The target is an MSP domain-containing protein from Soboliphyme baturini, possibly a single domain of it: MTGLQLEPGKRVSFNAPFLAKQKTAIRLTNKENWPIMYRISLTSPKRYNIDKMNGTLAVEASTLVVIYLNALKFREGMRDVITIEYCRIPQDYSLKFDEKFLSESDVVLRRTLPVHFNL

The starting binder is a nanobody (VHH): QVQLQESGGGLVQAGGSLRLSCAASGYTGRIDIMGWYRQAPGKEREFVAAIDDDGIIYYADSVKGRFTISRDNAKNTVYLQMNSLKPEDTAVYYCAAVLDDDSLQGYWGQGTQVTVSS

Here is the predicted structure of the unmutated complex.
């Protein structure tokens, strides 16, 4: 697989009842041929805490992003999606995350994972 | 501030029964979910049972068929009837609740000890 590999690759899941904070993780692995910077967002950010919302990854490097779901009452129509946007870090560019650089990049790649609420 | 107060813990022989209660006070609104977790020494807190304000009930696999959860919405009180108790049920049992507010957080009681002797 090329690009940004996600494990799990199809969705993240949390189990009912949502009476206490739960956590899961996504492993990001950079399978591009160049270093990347990335940022993470959610459609409903109030429901979550994430240990890191952005970072950089060298070629073939991996990181774990831990996602906490807050306690809540599940309601029909909750449709949460996690989005990971990333771009290439050019040769000789800083290996630190730079929000402006990513936001202004002509080529921003994207991976999405729906959140599944196991009832 | 809301407070959860557990009662009904104690020492019981294996095969016996206990009934736990948890009353919420200091909150007059609706409580969306009430339930129970437990923590044995040296282990992480684990889910036991929950019941929401629509009456949907959840059990951990380890307690299904032996434990029964119920609630009295008028009293903001949840009950856990524990039958056929085993030594592995020994733990501190914590009441938990999610309020009908925008806090998006769980609230916890102080815990009540349940000890099941063989």
């Amino acid at each position: 697989m090329t690009g940004l590999q996600l494990e799990p690759g199809k969705r993240v899941s949390f189990n009912a009842p949502f009476l206490a904070k739960q956590k899961t993780a996504i492993r990001l692995t950079n399978k591009e041929n160049w270093p990347i910077m990335y940022r993470i967002s959610l459609t409903s950010p109030k429901r979550y805490n994430i240990d890191k919302m952005n970072g950089t990854l060298a070629v073939e490097a991996s990181t774990l992003v831990v996602i906490y779901l807050n306690a809540l009452k599940f309601r029909e129509g909750m449709r949460d999606v996690i989005t990971i946007e990333y771009c290439r870090i050019p040769q000789d560019y800083s290996l630190k995350f730079d929000e402006k650089f990513l936001s202004e990049s002509d080529v921003v790649l994207r991976r999405t994972l729906p959140v599944h609420f196991n009832l | 501030q809301v407070q959860l107060q557990e009662s009904g813990g104690g020492l019981v022989q294996a095969g016996g029964s206990l009934r736990l209660s948890c009353a919420a006070s200091g909150y007059t609104g609706r409580i969306d979910i009430m339930g129970w977790y437990r923590q044995a020494p040296g282990k992480e807190r684990e889910f036991v049972a929950a019941i929401d304000d629509d009456g949907i009930i959840y059990y951990a696999d380890s307690v299904k068929g032996r434990f029964t959860i119920s609630r009295d919405n008028a009293k903001n009180t949840v009950y856990l009837q524990m039958n056929s108790l085993k030594p592995e049920d020994t733990a501190v049992y914590y009441c938990a609740a999610v309020l009908d507010d925008d806090s998006l957080q769980g609230y916890w009681g102080q815990g009540t000890q349940v000890t099941v002797s063989s």

The site consists of the target's loop residues Ala16 to Ala20, Asn70 to Lys73, Arg75 and Leu119, along with its helical Lys46 and Arg47. Numbering is sequential along each chain and follows no antibody scheme. All structures and outcomes here are model predictions, untested by experiment. Each variant is made from, and compared with, the working design, meaning the best so far. Swaps are always in the binder.

Q: What does D32L+A50V+G106R do? Asp32 in CDR1 forms a salt bridge with target Arg75 and touches Lys73, Ala50 in CDR2 rests against target Pro17, and Gly106 in CDR3 grazes target Leu19 and Ala71.

A: Predicted binding is much weaker, and the model cannot place the binder reliably. Crowding at the two small positions is plausible, as is the loss of an acid near basic target residues, but the swaps cannot be judged separately.

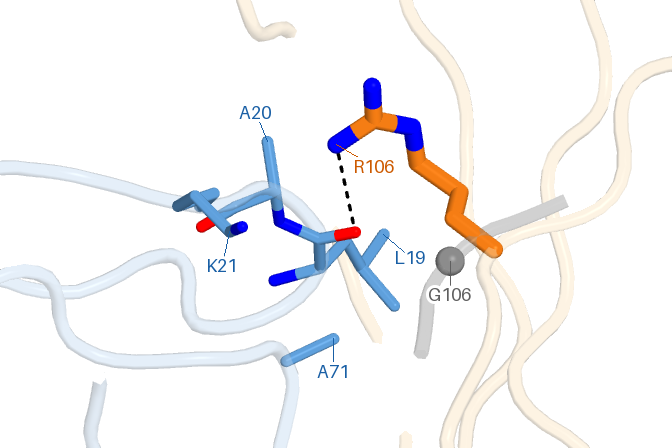
G106R near target Leu19, Ala20, Lys21 and Ala71, with the old side chain gray, the new one orange and target residues blue. The close-ups each come from a single predicted structure, whose polar contacts are dashed; some don't hold up in repeat predictions, and the text doesn't count them.

Q: What about R30E+I33L+D52V? In CDR1, Arg30 has no consistent target contact and Ile33 lies against target Leu19 and Lys73. Asp52 in CDR2 only brushes that lysine.

A: This variant is far less likely to bind, by the model. It has no dependable pose, so contacts cannot show which swap does the harm.

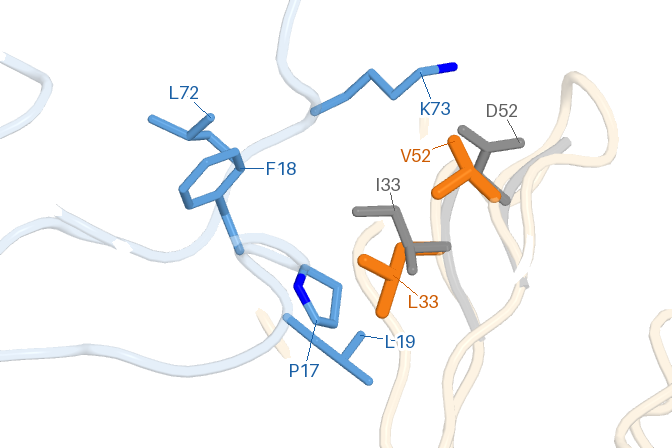
I33L and D52V laid onto the earlier design's pose, near target Pro17 to Leu19, Leu72 and Lys73.

Q: How does A50S fare, adding a hydroxyl to the methyl group that meets target Pro17?

A: The modelled interaction gets weaker, and the binding pose becomes uncertain. A proline ring offers no hydrogen-bond partner, so the serine may be paying to bury a polar group.

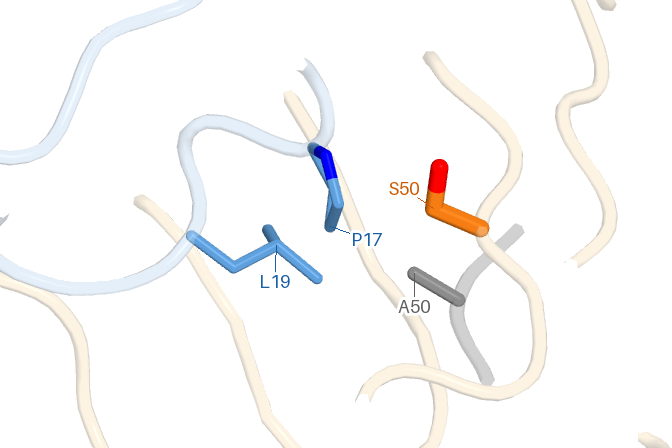
A50S beside target Pro17 and Leu19.

Q: What happens with I33L alone, where the isoleucine touches target Leu19 and Lys73?

A: The swap is predicted to be advantageous, and Leu33 enters the working design. It keeps the contact with Leu19 and gives up the one with Lys73. Leucine branches farther from the backbone and may fit better here, though the contacts alone do not explain the gain. This also suggests that the earlier triple variant suffered from R30E, D52V or the combination.

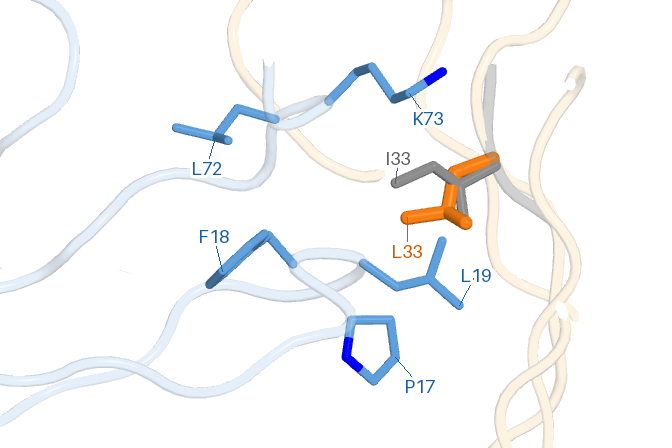
I33L among target Pro17 to Leu19, Leu72 and Lys73.

Q: What comes of Y58D+Q105R? Tyr58 in CDR2 covers target Ala16 and Pro17, while Gln105 in CDR3 makes slight contact with target Ala71.

A: The pair is computed to be very unfavorable, with no trustworthy pose. Aromatic rings stack well on proline, and a short, charged aspartate is probably a poor substitute. Arg105 may share the blame.

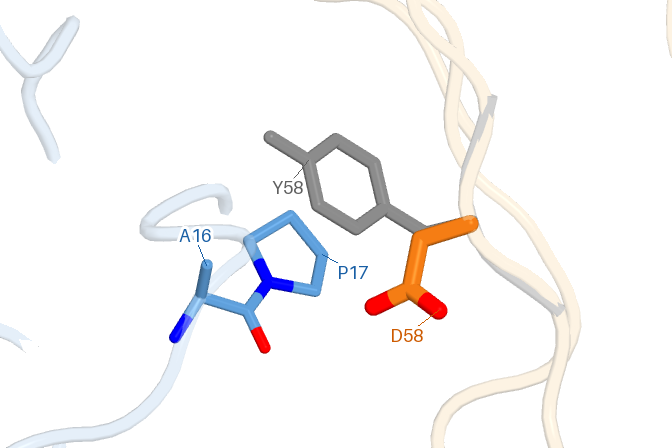
Y58D laid onto the earlier design's pose, beside target Ala16 and Pro17.

Q: What is the effect of L104N, at a CDR3 leucine that leans on target Lys46 and Arg47?

A: Predicted binding is about the same, and the working design keeps its leucine. The asparagine retains contact with Arg47 but not Lys46. Beside these charged residues, a polar side chain seems to serve as well as a hydrophobic one.

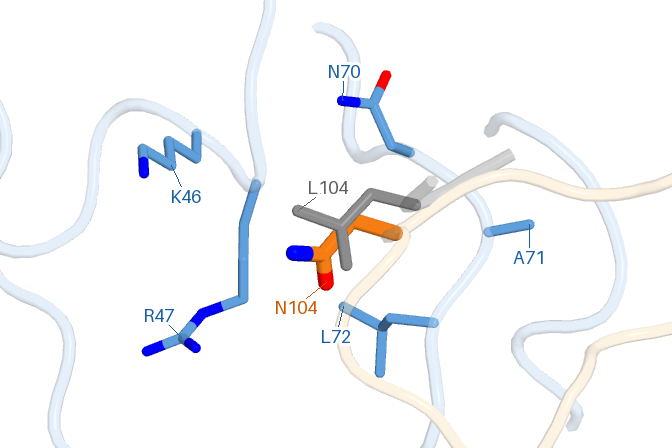
L104N near target Lys46, Arg47 and Asn70 to Leu72.

Q: And L33V, which shortens the side chain resting on target Leu19?

A: The swap is predicted to be highly damaging, and the model no longer settles on a pose. Valine is a carbon smaller than leucine or isoleucine and may be too short to fill the space against Leu19.

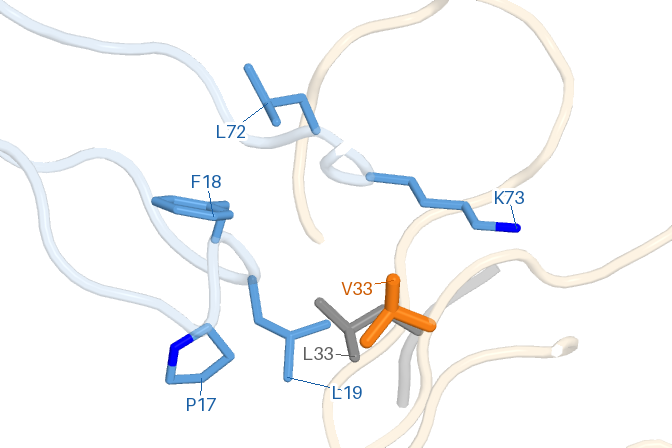
L33V among target Pro17 to Leu19, Leu72 and Lys73.

Q: What does Y58W+L104N+G106A bring? Tyr58 sits over target Ala16 and Pro17, Leu104 meets target Lys46 and Arg47, and Gly106 skims target Leu19 and Ala71.

A: The modelled interaction gets stronger, and all three swaps are carried forward. Trp58 covers the same two residues, Asn104 touches Arg47, and Ala106 remains in light contact. Elsewhere, binder Leu33 now also reaches target Pro17 and Phe18. Binder Asp32 moves its salt bridge from target Arg75 to Lys73, while Asp53 and Asp54 lose theirs to that lysine.

Since L104N was neutral alone, the broader ring at 58 or a stiffer backbone at 106 may be responsible, but neither is isolated.

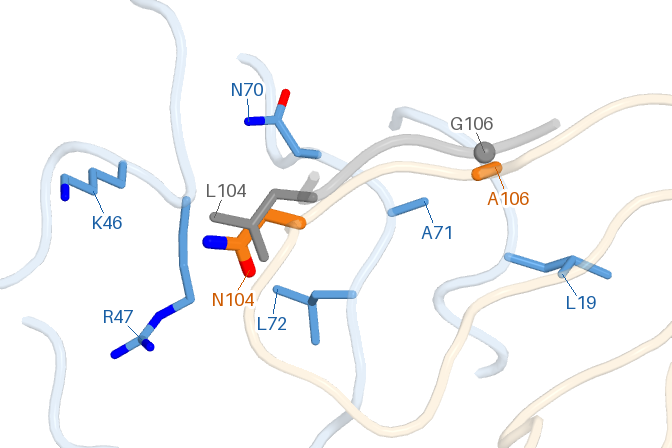
L104N and G106A near target Leu19, Lys46, Arg47 and Asn70 to Leu72.

Q: How does D102Y compare, given that this CDR3 aspartate forms a salt bridge with target Arg75?

A: It is predicted to be tolerated, with no clear gain, so Asp102 stays. The tyrosine lies against Arg75, and binder Asp101 gains a hydrogen bond to that arginine involving the backbone. These contacts may offset the lost charge pair.

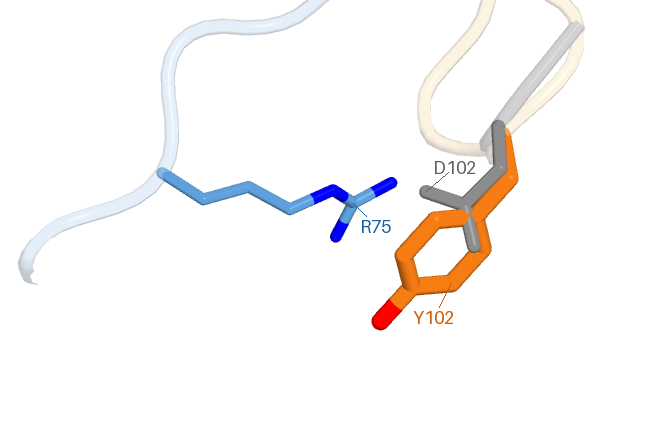
D102Y beside target Arg75.

Q: What follows from L99W, at a CDR3 residue that only grazes target Lys73?

A: Predicted binding is much weaker. The tryptophan finds no lasting contact with the target, and so small a change in contacts does not explain the drop. The bulky ring may disturb the shape of CDR3.

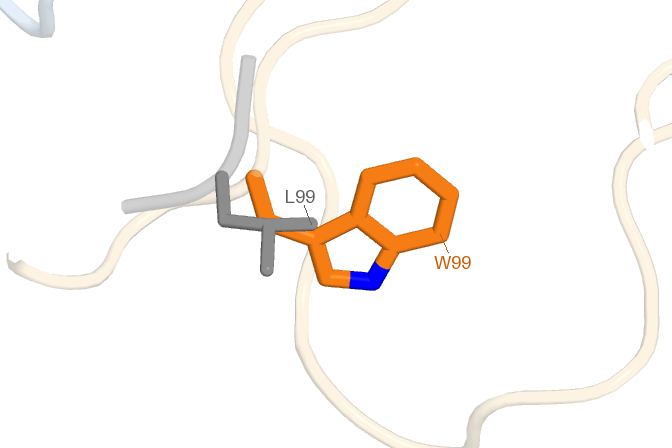
L99W, with no target residue close enough to be drawn.

Q: What about D100I+D102V+N104G in CDR3? Asp100 lies against target Lys73 and forms a salt bridge with it, Asp102 pairs with target Arg75, and Asn104 touches target Arg47.

A: By the model, this variant is much less likely to bind, and its placement is unreliable. Removing two acids that face basic residues may cost too much, and glycine may loosen the loop. Asp102 was replaceable by tyrosine, so losing its charge is unlikely to be the whole cause.

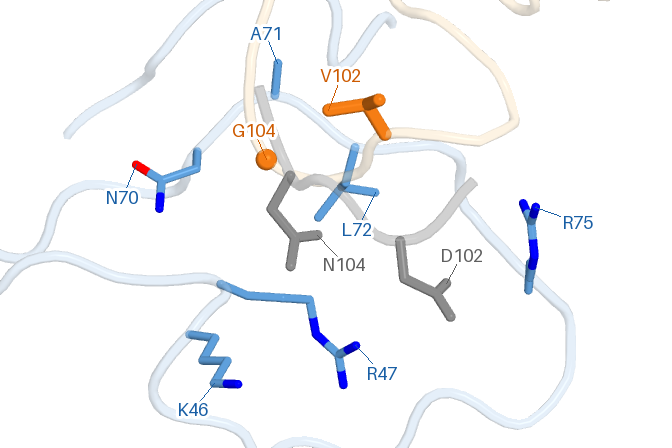
N104G and D102V near target Lys46, Arg47, Asn70 to Leu72 and Arg75.

Q: What does A96I do, where a small CDR3 side chain meets target Leu19?

A: It is computed to be strongly unfavorable and leaves no convincing pose. Target Leu19 is already surrounded by binder Leu33, Tyr37, Ala96 and Val98, so there is probably no room for isoleucine.

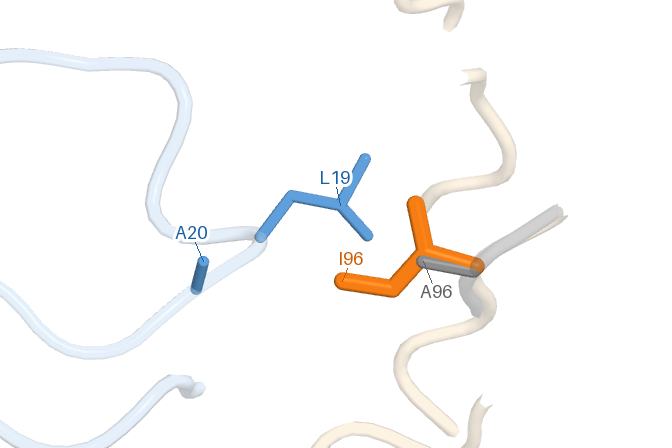
A96I laid onto the earlier design's pose, beside target Leu19 and Ala20.

Q: What happens with L33I, restoring the original residue now that Leu33 touches target Pro17, Phe18 and Leu19?

A: The modelled interaction is essentially unchanged, and Leu33 is retained. Isoleucine reaches Pro17 and Leu19 but not Phe18. Leucine's earlier advantage thus seems to depend on the surrounding residues, and either isomer suits this background.

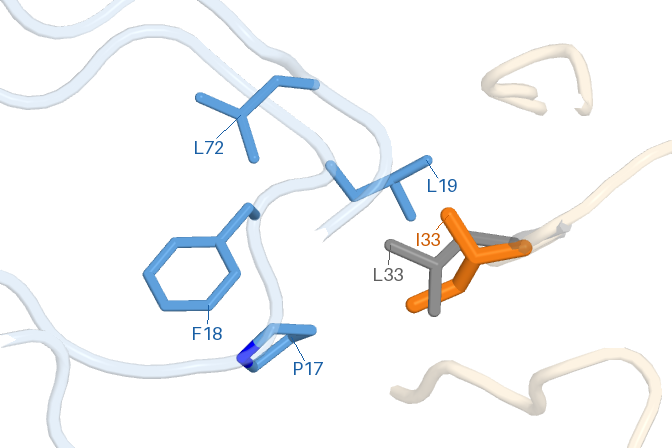
L33I among target Pro17 to Leu19 and Leu72.

Q: How does D32A+I56R fare? Asp32 now rests against target Lys73 and forms a salt bridge with it, while Ile56 in CDR2 has no regular target contact.

A: Predicted binding is stronger, and both swaps join the working design. Ala32 still touches Lys73, and Arg56 lightly meets target Leu119. Binder Asp53 regains its salt bridge with Lys73 as Asp100 lets go of that lysine, and Asp101 gains a backbone hydrogen bond to target Arg75. Removing one of several acids around Lys73 may let the others pair more comfortably, though the credit cannot be divided between the swaps.

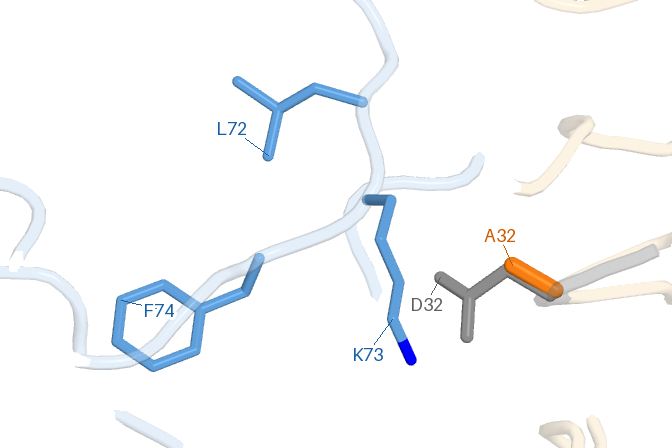
D32A near target Leu72, Lys73 and Phe74.

Q: What comes of A50L+V98I? Ala50 adjoins target Pro17, and Val98 in CDR3 sits against target Leu19 and Leu72.

A: The modelled interaction gets much weaker. The larger side chains do reach farther, Leu50 adding target Leu19 and Ile98 adding target Ala71, and binder Asp52 and Asp54 gain salt bridges with Lys73. However, binder Leu33 loses Pro17 and Phe18, and Trp58 loses Ala16. Extra bulk at one or both positions probably pushes a close-fitting surface out of alignment.

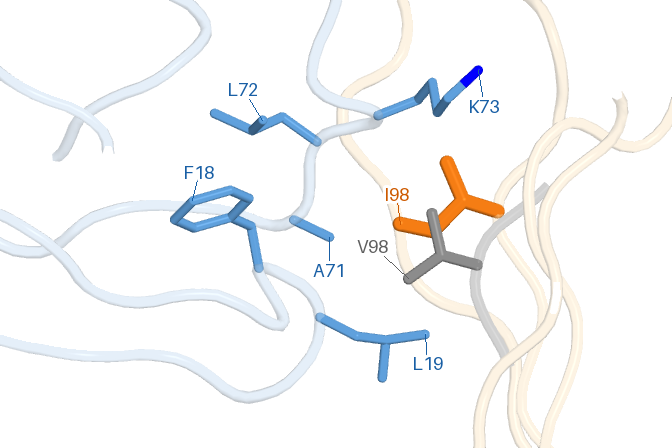
V98I near target Phe18, Leu19 and Ala71 to Lys73.

Q: What is the effect of L33F+D101E? Leu33 lies along target Pro17 to Leu19, and Asp101 has the backbone hydrogen bond to target Arg75.

A: Together they are predicted to be severely damaging, and no reliable pose emerges. Phenylalanine may be too large for a space that suits leucine, although the longer glutamate could also upset CDR3.

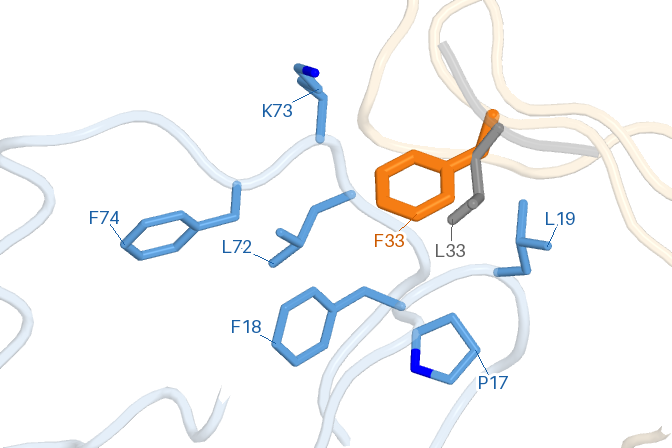
L33F among target Pro17 to Leu19 and Leu72 to Phe74.

The best design overall carries D32A+I33L+I56R+Y58W+L104N+G106A. Its interface is modelled with confidence, and its predicted binding is much stronger than that of the starting nanobody.

Its sequence is: QVQLQESGGGLVQAGGSLRLSCAASGYTGRIALMGWYRQAPGKEREFVAAIDDDGRIWYADSVKGRFTISRDNAKNTVYLQMNSLKPEDTAVYYCAAVLDDDSNQAYWGQGTQVTVSS

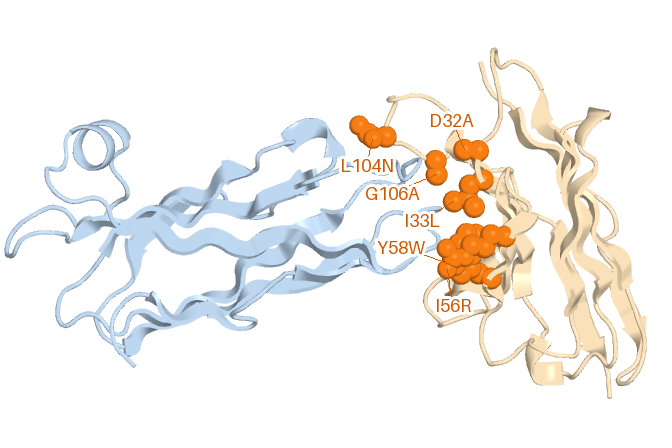
The final complex, with the target pale blue, the binder pale orange and side chains that differ from the start as orange spheres.

Q: What does this target want from a binder?

A: The predictions favor a snug, nonpolar fit around the target's Ala16 to Ala20. Binder Trp58, Phe47 and Ala50 meet Pro17; Leu33, Tyr37, Ala96 and Val98 surround Leu19; and Tyr37 and Trp108 cover Ala20. The preferred pattern is leucine or isoleucine at 33, alanine at 50 and 96, and an aromatic ring at 58, though that last position changed only alongside others.

At the target's basic edge, the predictions favor well-placed acids. Binder Asp53 pairs with Lys73, Asp100 and Asp102 pair with Arg75, and Asp101 adds a backbone hydrogen bond to it. Binder Gln105 also bonds backbone to backbone with target Ala71. This edge allows some freedom: 102 accepts tyrosine, 104 accepts leucine or asparagine, and the best design has alanine at 32 together with arginine at 56.

The single swaps to avoid, by the model, are valine at 33, serine at 50, isoleucine at 96 and tryptophan at 99. Combined swaps also caution against enlarging 50 and 98 together or stripping several polar side chains from CDR3. Added contacts appear to be of little use if they disturb the fit around target Pro17 and Leu19.